# Nanobody replacements against phosphoenolpyruvate--glycerone phosphotransferase

The target, phosphoenolpyruvate--glycerone phosphotransferase from Bacillota: MIGLVIVSHSPKIAEGIVELCYEMVDEEIKIIPAGGTKDGRIGTDPIRIKEAIEKVYDEDGVGIIVDIGSSLMNAELAIELLEEKVRKKVIILDTPIVEGSISVAVQAYISNNMEDVLKAAEEARTTKKLQEQP

The starting nanobody, numbered sequentially like the target: QVQLQESGGGLVQAGGSLRLSCAASGRTDSIHLMGWFRQAPGKEREFVAAVTWDDGTTYNADSVKGRFTISRDNAKNTVSLQMNSLKPEDTAVYYCAANVIDGVLGLSGMYWGQGTQVTVSS

Modelled complex:
Amino acid sequence: MIGLVIVSHSPKIAEGIVELCYEMVDEEIKIIPAGGTKDGRIGTDPIRIKEAIEKVYDEDGVGIIVDIGSSLMNAELAIELLEEKVRKKVIILDTPIVEGSISVAVQAYISNNMEDVLKAAEEARTTKKLQEQP
Amino acid sequence: QVQLQESGGGLVQAGGSLRLSCAASGRTDSIHLMGWFRQAPGKEREFVAAVTWDDGTTYNADSVKGRFTISRDNAKNTVSLQMNSLKPEDTAVYYCAANVIDGVLGLSGMYWGQGTQVTVSS
């Protein structure tokens, strides 16, 4: 089963997003937060992200979703620190962290197919919150 | 912020050894991880090795395991890369890099040296 890692500068944001994902899917899919520093402060830590990837790693792959700023760079560095067999199965999903994580989690759970997950991430990126009215 | 200066590059025959060094200056108290990347002509930059600043855990790319050893000297704010059993495919510009964790506003980041050329001849 494809696993997911939710990266935020705020450990509470990452944890809350995982909670929202599990309202839509069950624990057959592994979804874990990787937010904050080693001592629980605001920030991102590539070692904690690497460890989270290894915890959810499955031969089907791992998707990473990030928030703002340096979280992308630290996720990329975390990927570089992985063994090659794991690294080649990991992808960063370009999607909004809240709605994208939920959409991706549902898609991973339903189809277990990374191409479908990438499409769900892209769709979440372009979906507007405000509905246009004629 | 953080400035990085590499040294120790050069020309060496296959099977030989080189030792690269990188000195960090500036705001070095926020360094979390230091290491080396390399870029050969016409190829993407690739990870080589890194060491954590607080506990000394090391990470090596599969292509250099057993041949390259990264080490740190926190008192001098330096990292070194001992490169043994060098092969022509190790020819590249080697960049020192430092990862800094500062907080939410994107103040954390990667700092890069200017690079040092390593050339391995057959």
């Amino acid at each position: 089963m494809i696993g997911l890692v939710i990266v935020s500068h705020s450990p509470k944001i990452a944890e809350g997003i995982v909670e929202l994902c599990y309202e839509m899917v069950d624990e057959e899919i592994k979804i874990i937060p990787a937010g904050g520093t080693k001592d629980g402060r605001i920030g991102t830590d590539p070692i904690r992200i690497k460890e989270a990837i290894e915890k959810v790693y499955d031969e089907d792959g791992v998707g990473i979703i990030v928030d703002i700023g340096s979280s992308l760079m630290n996720a990329e560095l975390a990927i570089e620190l992985l063994e090659e067999k794991v690294r080649k199965k990991v992808i960063i999903l370009d999607t909004p962290i809240v709605e994208g994580s939920i959409s991706v989690a549902v898609q991973a759970y339903i189809s277990n197919n990374m191409e479908d997950v990438l499409k769900a991430a892209e769709e979440a990126r372009t979906t507007k919150k405000l509905q246009e009215q004629p | 912020q953080v400035q990085l200066q590499e040294s120790g590059g050069g020309l060496v025959q296959a099977g030989g050894s080189l030792r690269l060094s990188c000195a960090a200056s500036g705001r070095t108290d926020s360094i979390h991880l230091m290491g080396w990347f390399r870029q050969a002509p016409g190829k993407e930059r690739e990870f080589v090795a890194a060491v954590t600043w607080d506990d000394g855990t090391t990470y090596n790319a599969d292509s250099v395991k057993g041949r390259f050893t990264i080490s740190r000297d926190n008192a001098k704010n330096t990292v070194s890369l001992q490169m043994n059993s060098l092969k022509p495919e190790d020819t590249a510009v080697y960049y020192c890099a430092a990862n800094v964790i500062d907080g939410v506003l994107g103040l954390s980041g990667m700092y890069w040296g200017q690079g040092t050329q390593v050339t391995v001849s057959s």

All structures and effects on binding described here were computational predictions, not measurements.

1. Against the target, the H32R mutant was predicted to perform better than the starting design. In CDR1, His32 had hydrogen-bonded to target Asp45 and rested against Asp45 and Pro46. Arg32 formed a salt bridge with Asp45 and also reached Ile47. Pairing a positive charge with that carboxylate probably outweighed the loss of a hydrogen bond from binder Asp62 to the backbone of target Glu84. This mutant became the current lead.

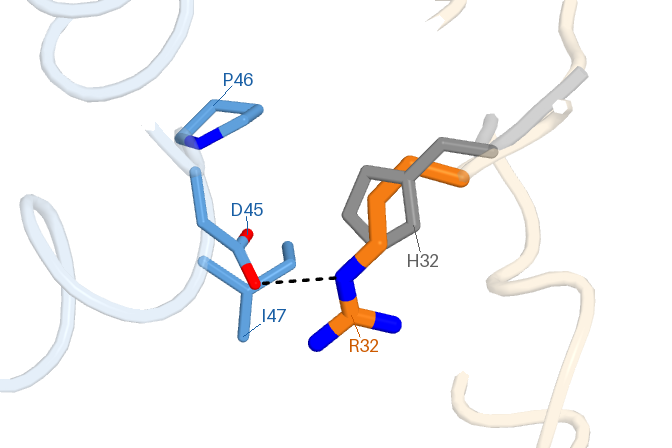
H32R near target Asp45, Pro46 and Ile47, with the old side chain gray, the new one orange and target residues blue. Only one of the repeated predictions is pictured each time, with dashes for its possible hydrogen bonds; a bond that most other predictions lack is treated as absent in the text.

2. With Y59R+G103L installed, the nanobody was expected to be a far poorer binder than the current lead. Tyr59 in CDR2 had lain against target Ile47, Lys50 and Leu81, while Gly103 in CDR3 had grazed Ile42. The mutant could not be placed reliably on the target. Arginine may have suited that greasy, lysine-flanked patch badly, but either replacement could have been responsible.

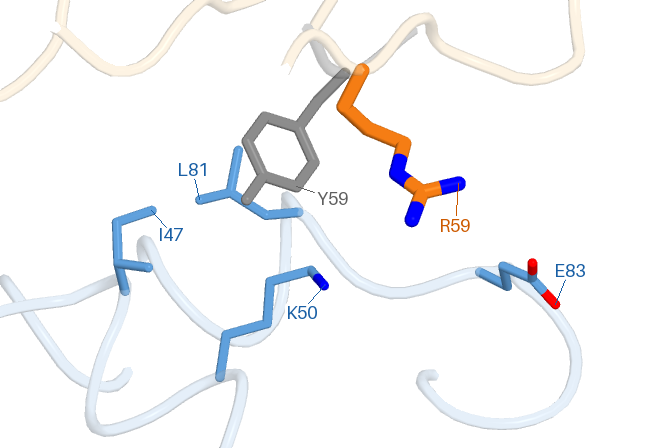
Y59R, laid onto the earlier design's pose, near target Ile47, Lys50, Leu81 and Glu83.

3. In predicted binding, A50I made the nanobody inferior to the current lead. Ala50 in CDR2 had only brushed target Leu81. Ile50 pressed against it, but binder Tyr59 lost Leu81, binder Arg32 lost target Ile47, and binder Asp62 now faced the like charge of target Glu83 instead of Glu84. The added bulk seemed to make its own contact at the expense of others.

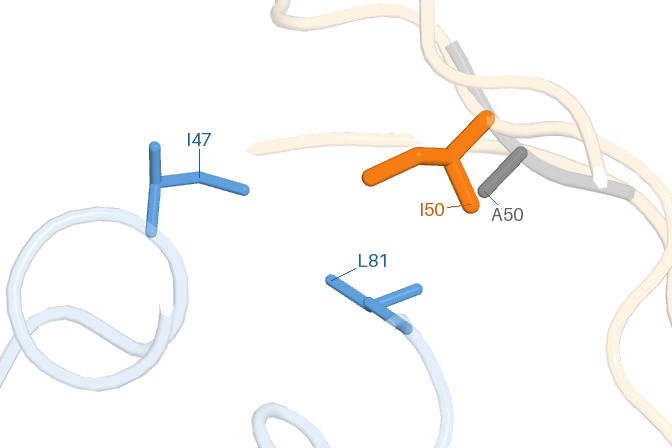
A50I near target Ile47 and Leu81.

4. R32Y left the modelled hold on the target much looser than the current lead's. Tyr32 hydrogen-bonded to target Asp45 and touched Asp45 and Pro46, much as histidine had, but the salt bridge was gone. Binder Ile101 also lost contact with Asp45. A bulky neutral donor appeared to be a poor substitute for a positive charge.

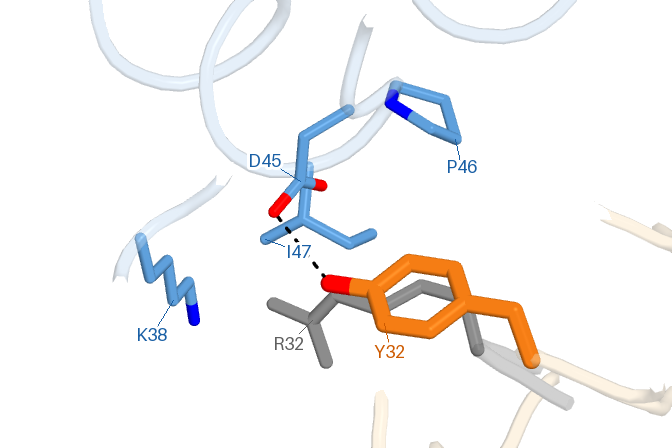
R32Y near target Lys38, Asp45, Pro46 and Ile47.

5. L33I+G109I was predicted to render the nanobody far less potent at binding than the current lead. Leu33 in CDR1 had nestled against target Leu81, and Gly109 in CDR3 had skimmed Met73. No dependable arrangement of the complex emerged. Both replacements put a branch close to the backbone, which may have crowded the loops, but their effects could not be separated.

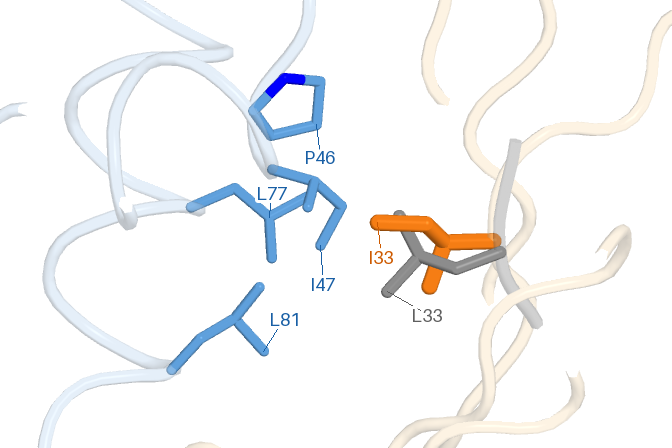
L33I near target Pro46, Ile47, Leu77 and Leu81.

6. With L105I, computed binding stayed about where it was. Leucine and isoleucine at this CDR3 position both leaned on target His9, so the shape of the side chain seemed to matter little. Binder Leu33 gained contact with target Leu77 without evident benefit, and the current lead was kept.

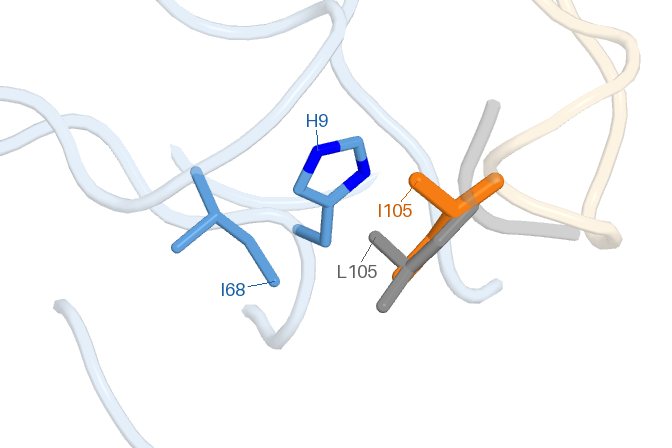
L105I near target His9 and Ile68.

7. The Y59F+G109S mutant was predicted to outperform the current lead. Phe59 still covered target Ile47, Lys50 and Leu81, suggesting that the tyrosine hydroxyl was dispensable, and Ser109 remained at the edge of Met73. Nearby, binder Ser108 gained a backbone hydrogen bond to target Ser70 and a hydrogen bond to Asn74, while binder Leu107 met target His9. Binder Arg32, Asn99 and Ile101 lost some packing around target Asp45 and Pro46. Better seating of CDR3 may have explained the gain, though neither replacement could be credited alone. Both were carried forward.

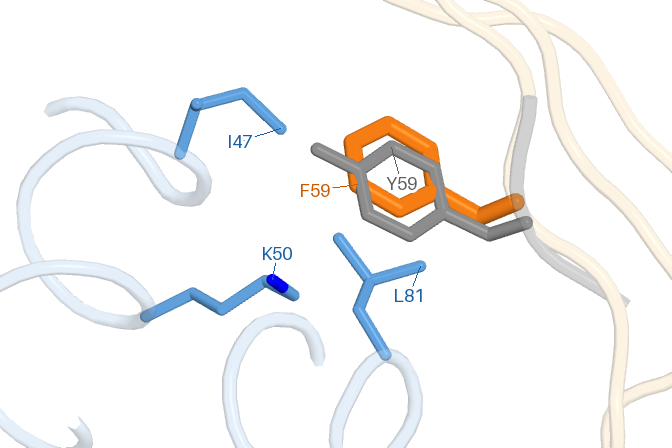
Y59F near target Ile47, Lys50 and Leu81.

8. With I101Q+L105T installed, the nanobody was expected to be a superior binder to the current lead. In CDR3, Ile101 had been left without a consistent partner, whereas Gln101 hydrogen-bonded to the backbone of target Thr44. Leu105 had lightly touched target His9, Ile42, Gly43 and Ile68; Thr105 only grazed Ile42, and binder Leu107 eased off His9. Polar side chains plausibly suited this target loop better than loosely engaged hydrophobic ones, although the shares of the two replacements were unknown. The pair joined the current lead.

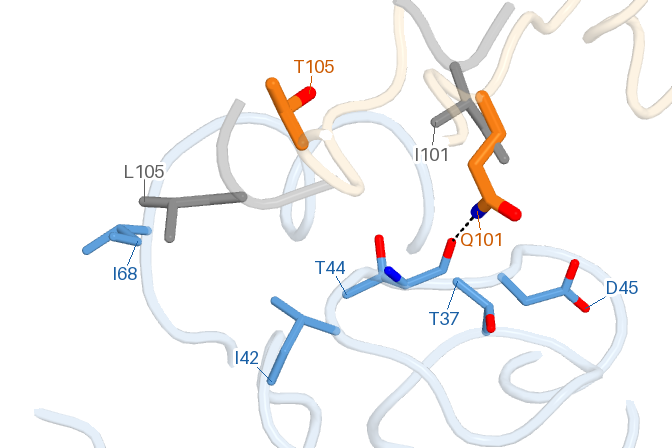
I101Q+L105T near target Thr37, Ile42, Thr44, Asp45 and Ile68.

9. In predicted binding, Q101Y put the nanobody on a par with the current lead. Tyr101 gave up the bond to target Thr44, instead hydrogen-bonding to the backbone of Ile42 and resting on Thr37. Binder Arg32 took over the Thr44 backbone and lay against Asp45 and Pro46, losing its salt bridge but also its unfavorable closeness to target Lys38. The exchanges apparently balanced, and Gln101 stayed.

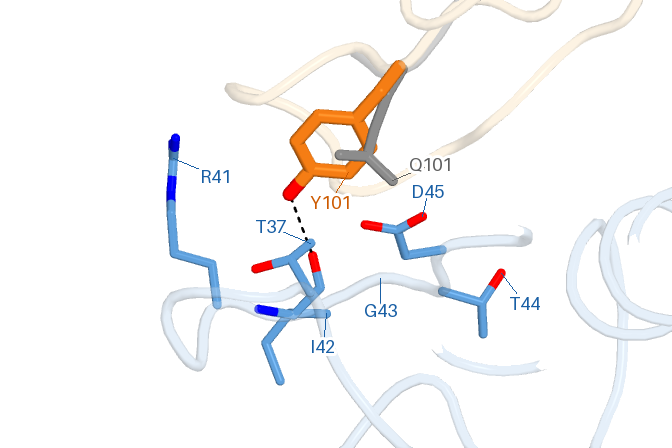
Q101Y near target Thr37, Ile42, Thr44 and Asp45.

10. G106R+S108I left the predicted grip far weaker than the current lead's, with no credible binding geometry. In CDR3, Gly106 had sat lightly against target His9, Ile42, Gly43 and Thr44, where arginine may not have had room. Ser108 had hydrogen-bonded to target Ser70 and Asn74, and isoleucine had no hydroxyl to offer this polar spot. Either change could have done the damage.

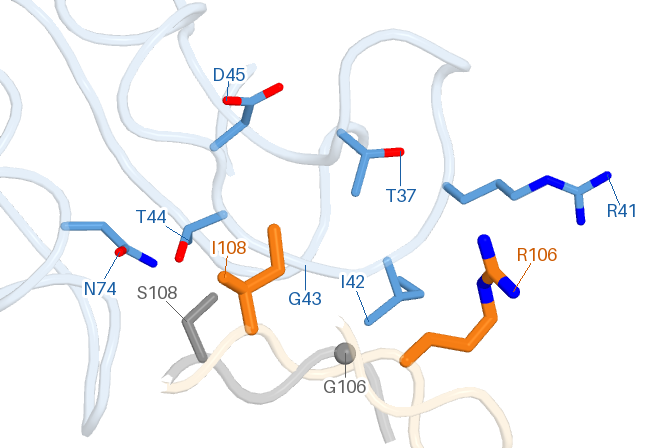
G106R+S108I near target Ile42, Gly43, Thr44, Asp45 and Asn74.

11. D55F was expected to render the nanobody much less potent at binding than the current lead. Asp55 in CDR2 had made only glancing contact with target Lys38, yet the mutant found no trustworthy position on the target. That slight contact did not explain so large an effect. The aspartate may have helped through longer-range attraction to the lysine or by shaping its own loop.

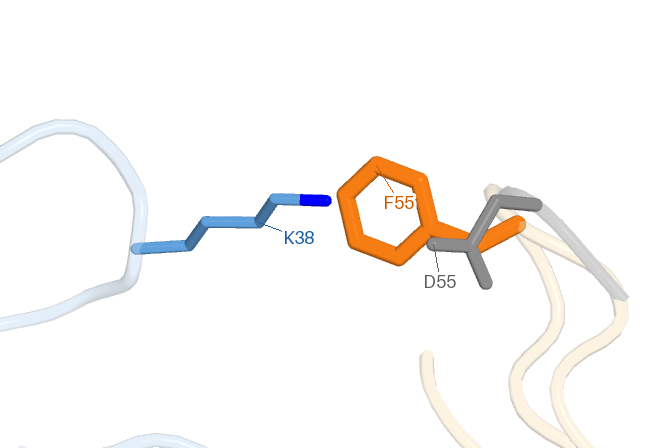
D55F, laid onto the earlier design's pose, near target Lys38.

12. With F59L+G106D, computed binding fell far below that of the current lead, and the placement of the nanobody became uncertain. Leucine removed the flat ring that had spanned target Ile47, Lys50 and Leu81. Aspartate put a charge where binder Gly106 had approached target His9 and the Ile42 to Thr44 stretch. Both were plausible causes, and this mutant could not distinguish them.

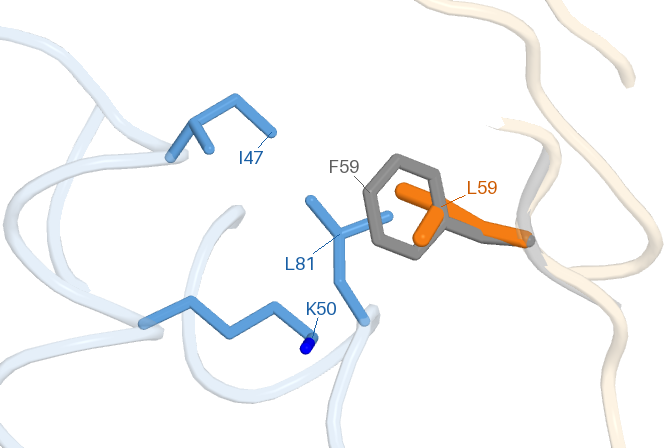
F59L, laid onto the earlier design's pose, near target Ile47, Lys50 and Leu81.

13. Against the target, the T105R+L107F mutant was predicted to perform about as well as the current lead. Arg105 lost threonine's faint contact with target Ile42 and found no lasting partner. Phe107 settled against target His9, where Leu107 had merely brushed His9 and Ser70. This part of CDR3 seemed tolerant, but the firmer contact brought no net gain, and neither replacement was kept.

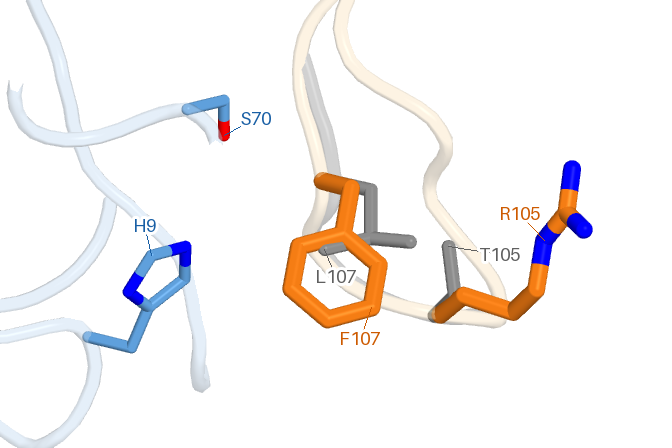
T105R+L107F near target His9 and Ser70.

14. With L107M+S108F installed, the nanobody was expected to be a greatly inferior binder to the current lead. Met107 leaned on target His9, and Phe108 spread across Thr37, Thr44, Asp45, Pro46 and Asn74, but serine's hydrogen bonds to Ser70 and Asn74 disappeared. Binder Asp54 lost its salt bridge to target Lys38, and binder Asp62 traded its bond to the Glu84 backbone for a salt bridge with target Arg87. The ring may have wedged the interface out of register, though it was not tested alone.

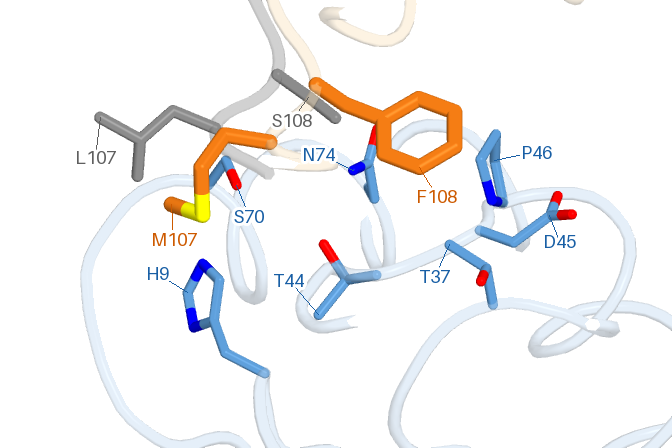
L107M+S108F near target His9, Thr37, Thr44, Asp45, Pro46, Ser70 and Asn74.

15. In predicted binding, R32D+G103L made the nanobody far inferior to the current lead, and no convincing complex resulted. Asp32 replaced the salt-bridge partner of target Asp45 with a like charge, a likely penalty despite the nearby Lys38. Gly103 had only skimmed target Arg41, but G103L had also featured in the poor second mutant, so it remained a suspect too.

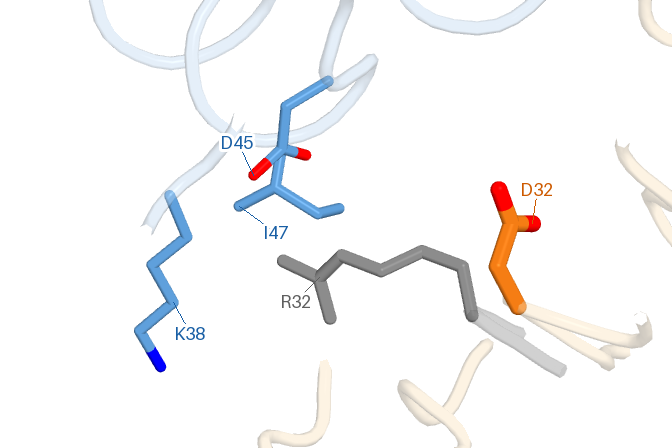
R32D near target Lys38, Asp45 and Ile47.

16. R32Y+S109P left the modelled hold much looser than the current lead's, with the nanobody's orientation unresolved. Tyrosine again removed the charge that paired with target Asp45, and R32Y alone had been very costly in an earlier lead. Proline, replacing a serine at the fringe of target Met73, may also have strained the CDR3 backbone beside binder Ser108.

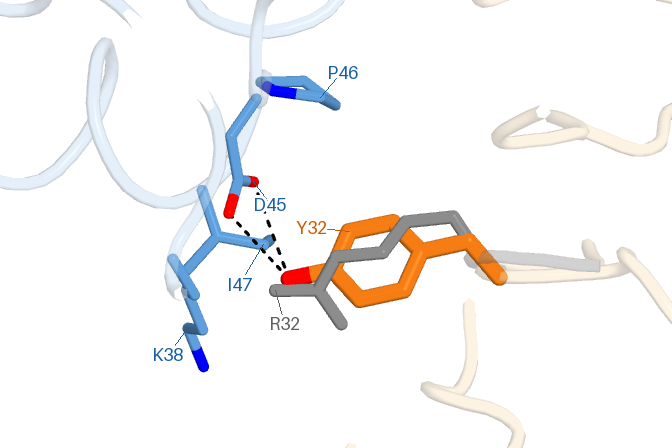
R32Y near target Lys38, Asp45, Pro46 and Ile47.

17. A50V was predicted to render the nanobody far less potent at binding than the current lead. Like alanine, Val50 only grazed target Leu81, while binder Phe59 lost its contact with that leucine. Binder Arg32 moved away from target Lys38, with no apparent rescue. As with A50I, a branched side chain here seemed to displace the aromatic ring at binder position 59 from Leu81.

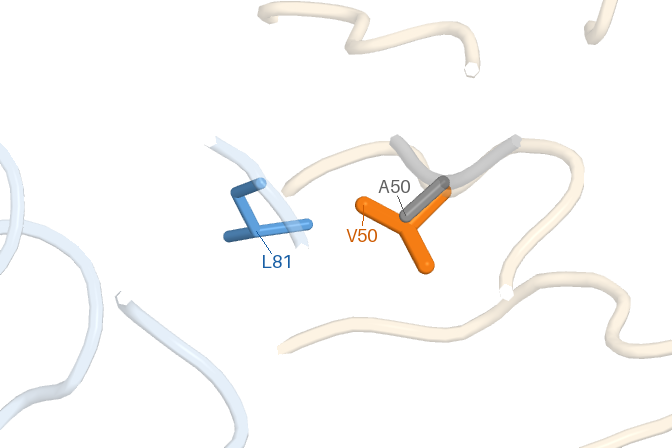
A50V near target Leu81.

18. With L33I+G106S, computed binding dropped far below that of the current lead, and the complex could not be modelled with confidence. Binder Leu33 had rested on target Leu77, and Gly106 had lain beside target His9, Ile42, Gly43 and Thr44. Even serine may have been too large there, or the loop may have needed glycine's flexibility. However, L33I had also appeared in a poor mutant before, so the cause remained open.

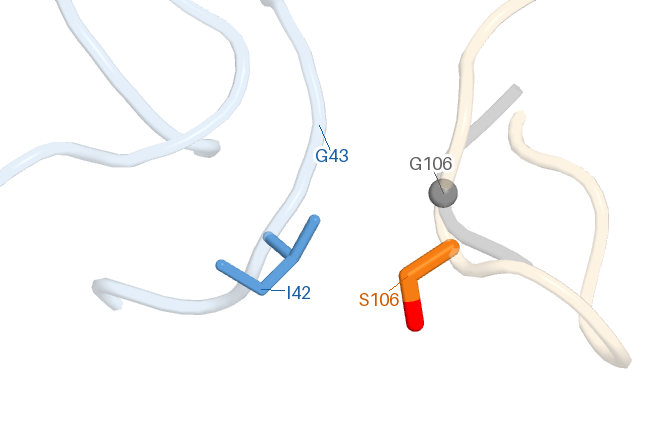
G106S near target Ile42 and Gly43.

The best design overall was the eighth mutant, carrying H32R+Y59F+I101Q+L105T+G109S. It had a confidently modelled interface and was predicted to bind far better than the starting nanobody.

Its sequence: QVQLQESGGGLVQAGGSLRLSCAASGRTDSIRLMGWFRQAPGKEREFVAAVTWDDGTTFNADSVKGRFTISRDNAKNTVSLQMNSLKPEDTAVYYCAANVQDGVTGLSSMYWGQGTQVTVSS

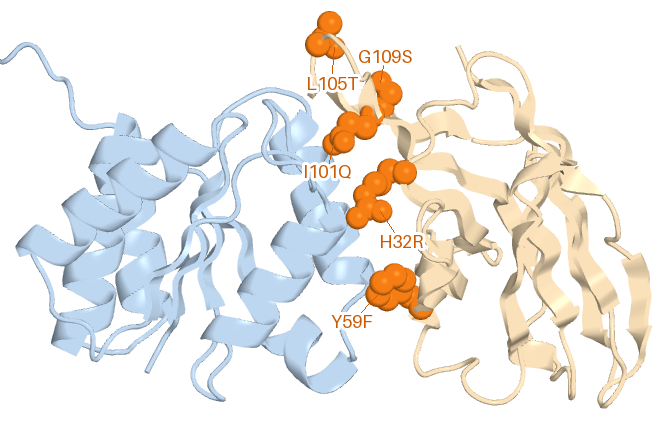
The whole final complex, with the target pale blue, the binder pale orange and the side chains that differ from the start as orange spheres.

The predictions favored a binder that combined hydrophobic cover of the target's helices with well-placed polar groups. Binder Phe59 covered target Ile47, Lys50 and Leu81, supported by Thr52 on Ile47, framework Phe47 on Glu80 and Leu81, and Leu33 and Met110 on Leu77. Position 59 did well with an aromatic ring, and position 50 did best as a small alanine.

On the polar side, the predictions favored arginine at binder position 32 opposite target Asp45, and retained binder Asp54 opposite target Lys38. Binder position 101 suited a hydrogen bonder, glutamine or tyrosine, that could reach the target backbone around Ile42 to Thr44. The small, polar Ser108 of the binder engaged target Ser70 and Asn74, with binder Asn99 also bonding to Asn74. Binder positions 105 and 107 tolerated some variety.

The clearest things to avoid in the binder were tyrosine at 32, branched residues at 50 and phenylalanine in place of Asp55. Replacing Leu33, Gly103, Gly106 or Ser108, removing the ring at 59, and putting aspartate at 32 or isoleucine or proline at 109 were also disfavored, though only ever tested in pairs. Added hydrophobic contact did not improve predicted binding when it displaced interactions already in place.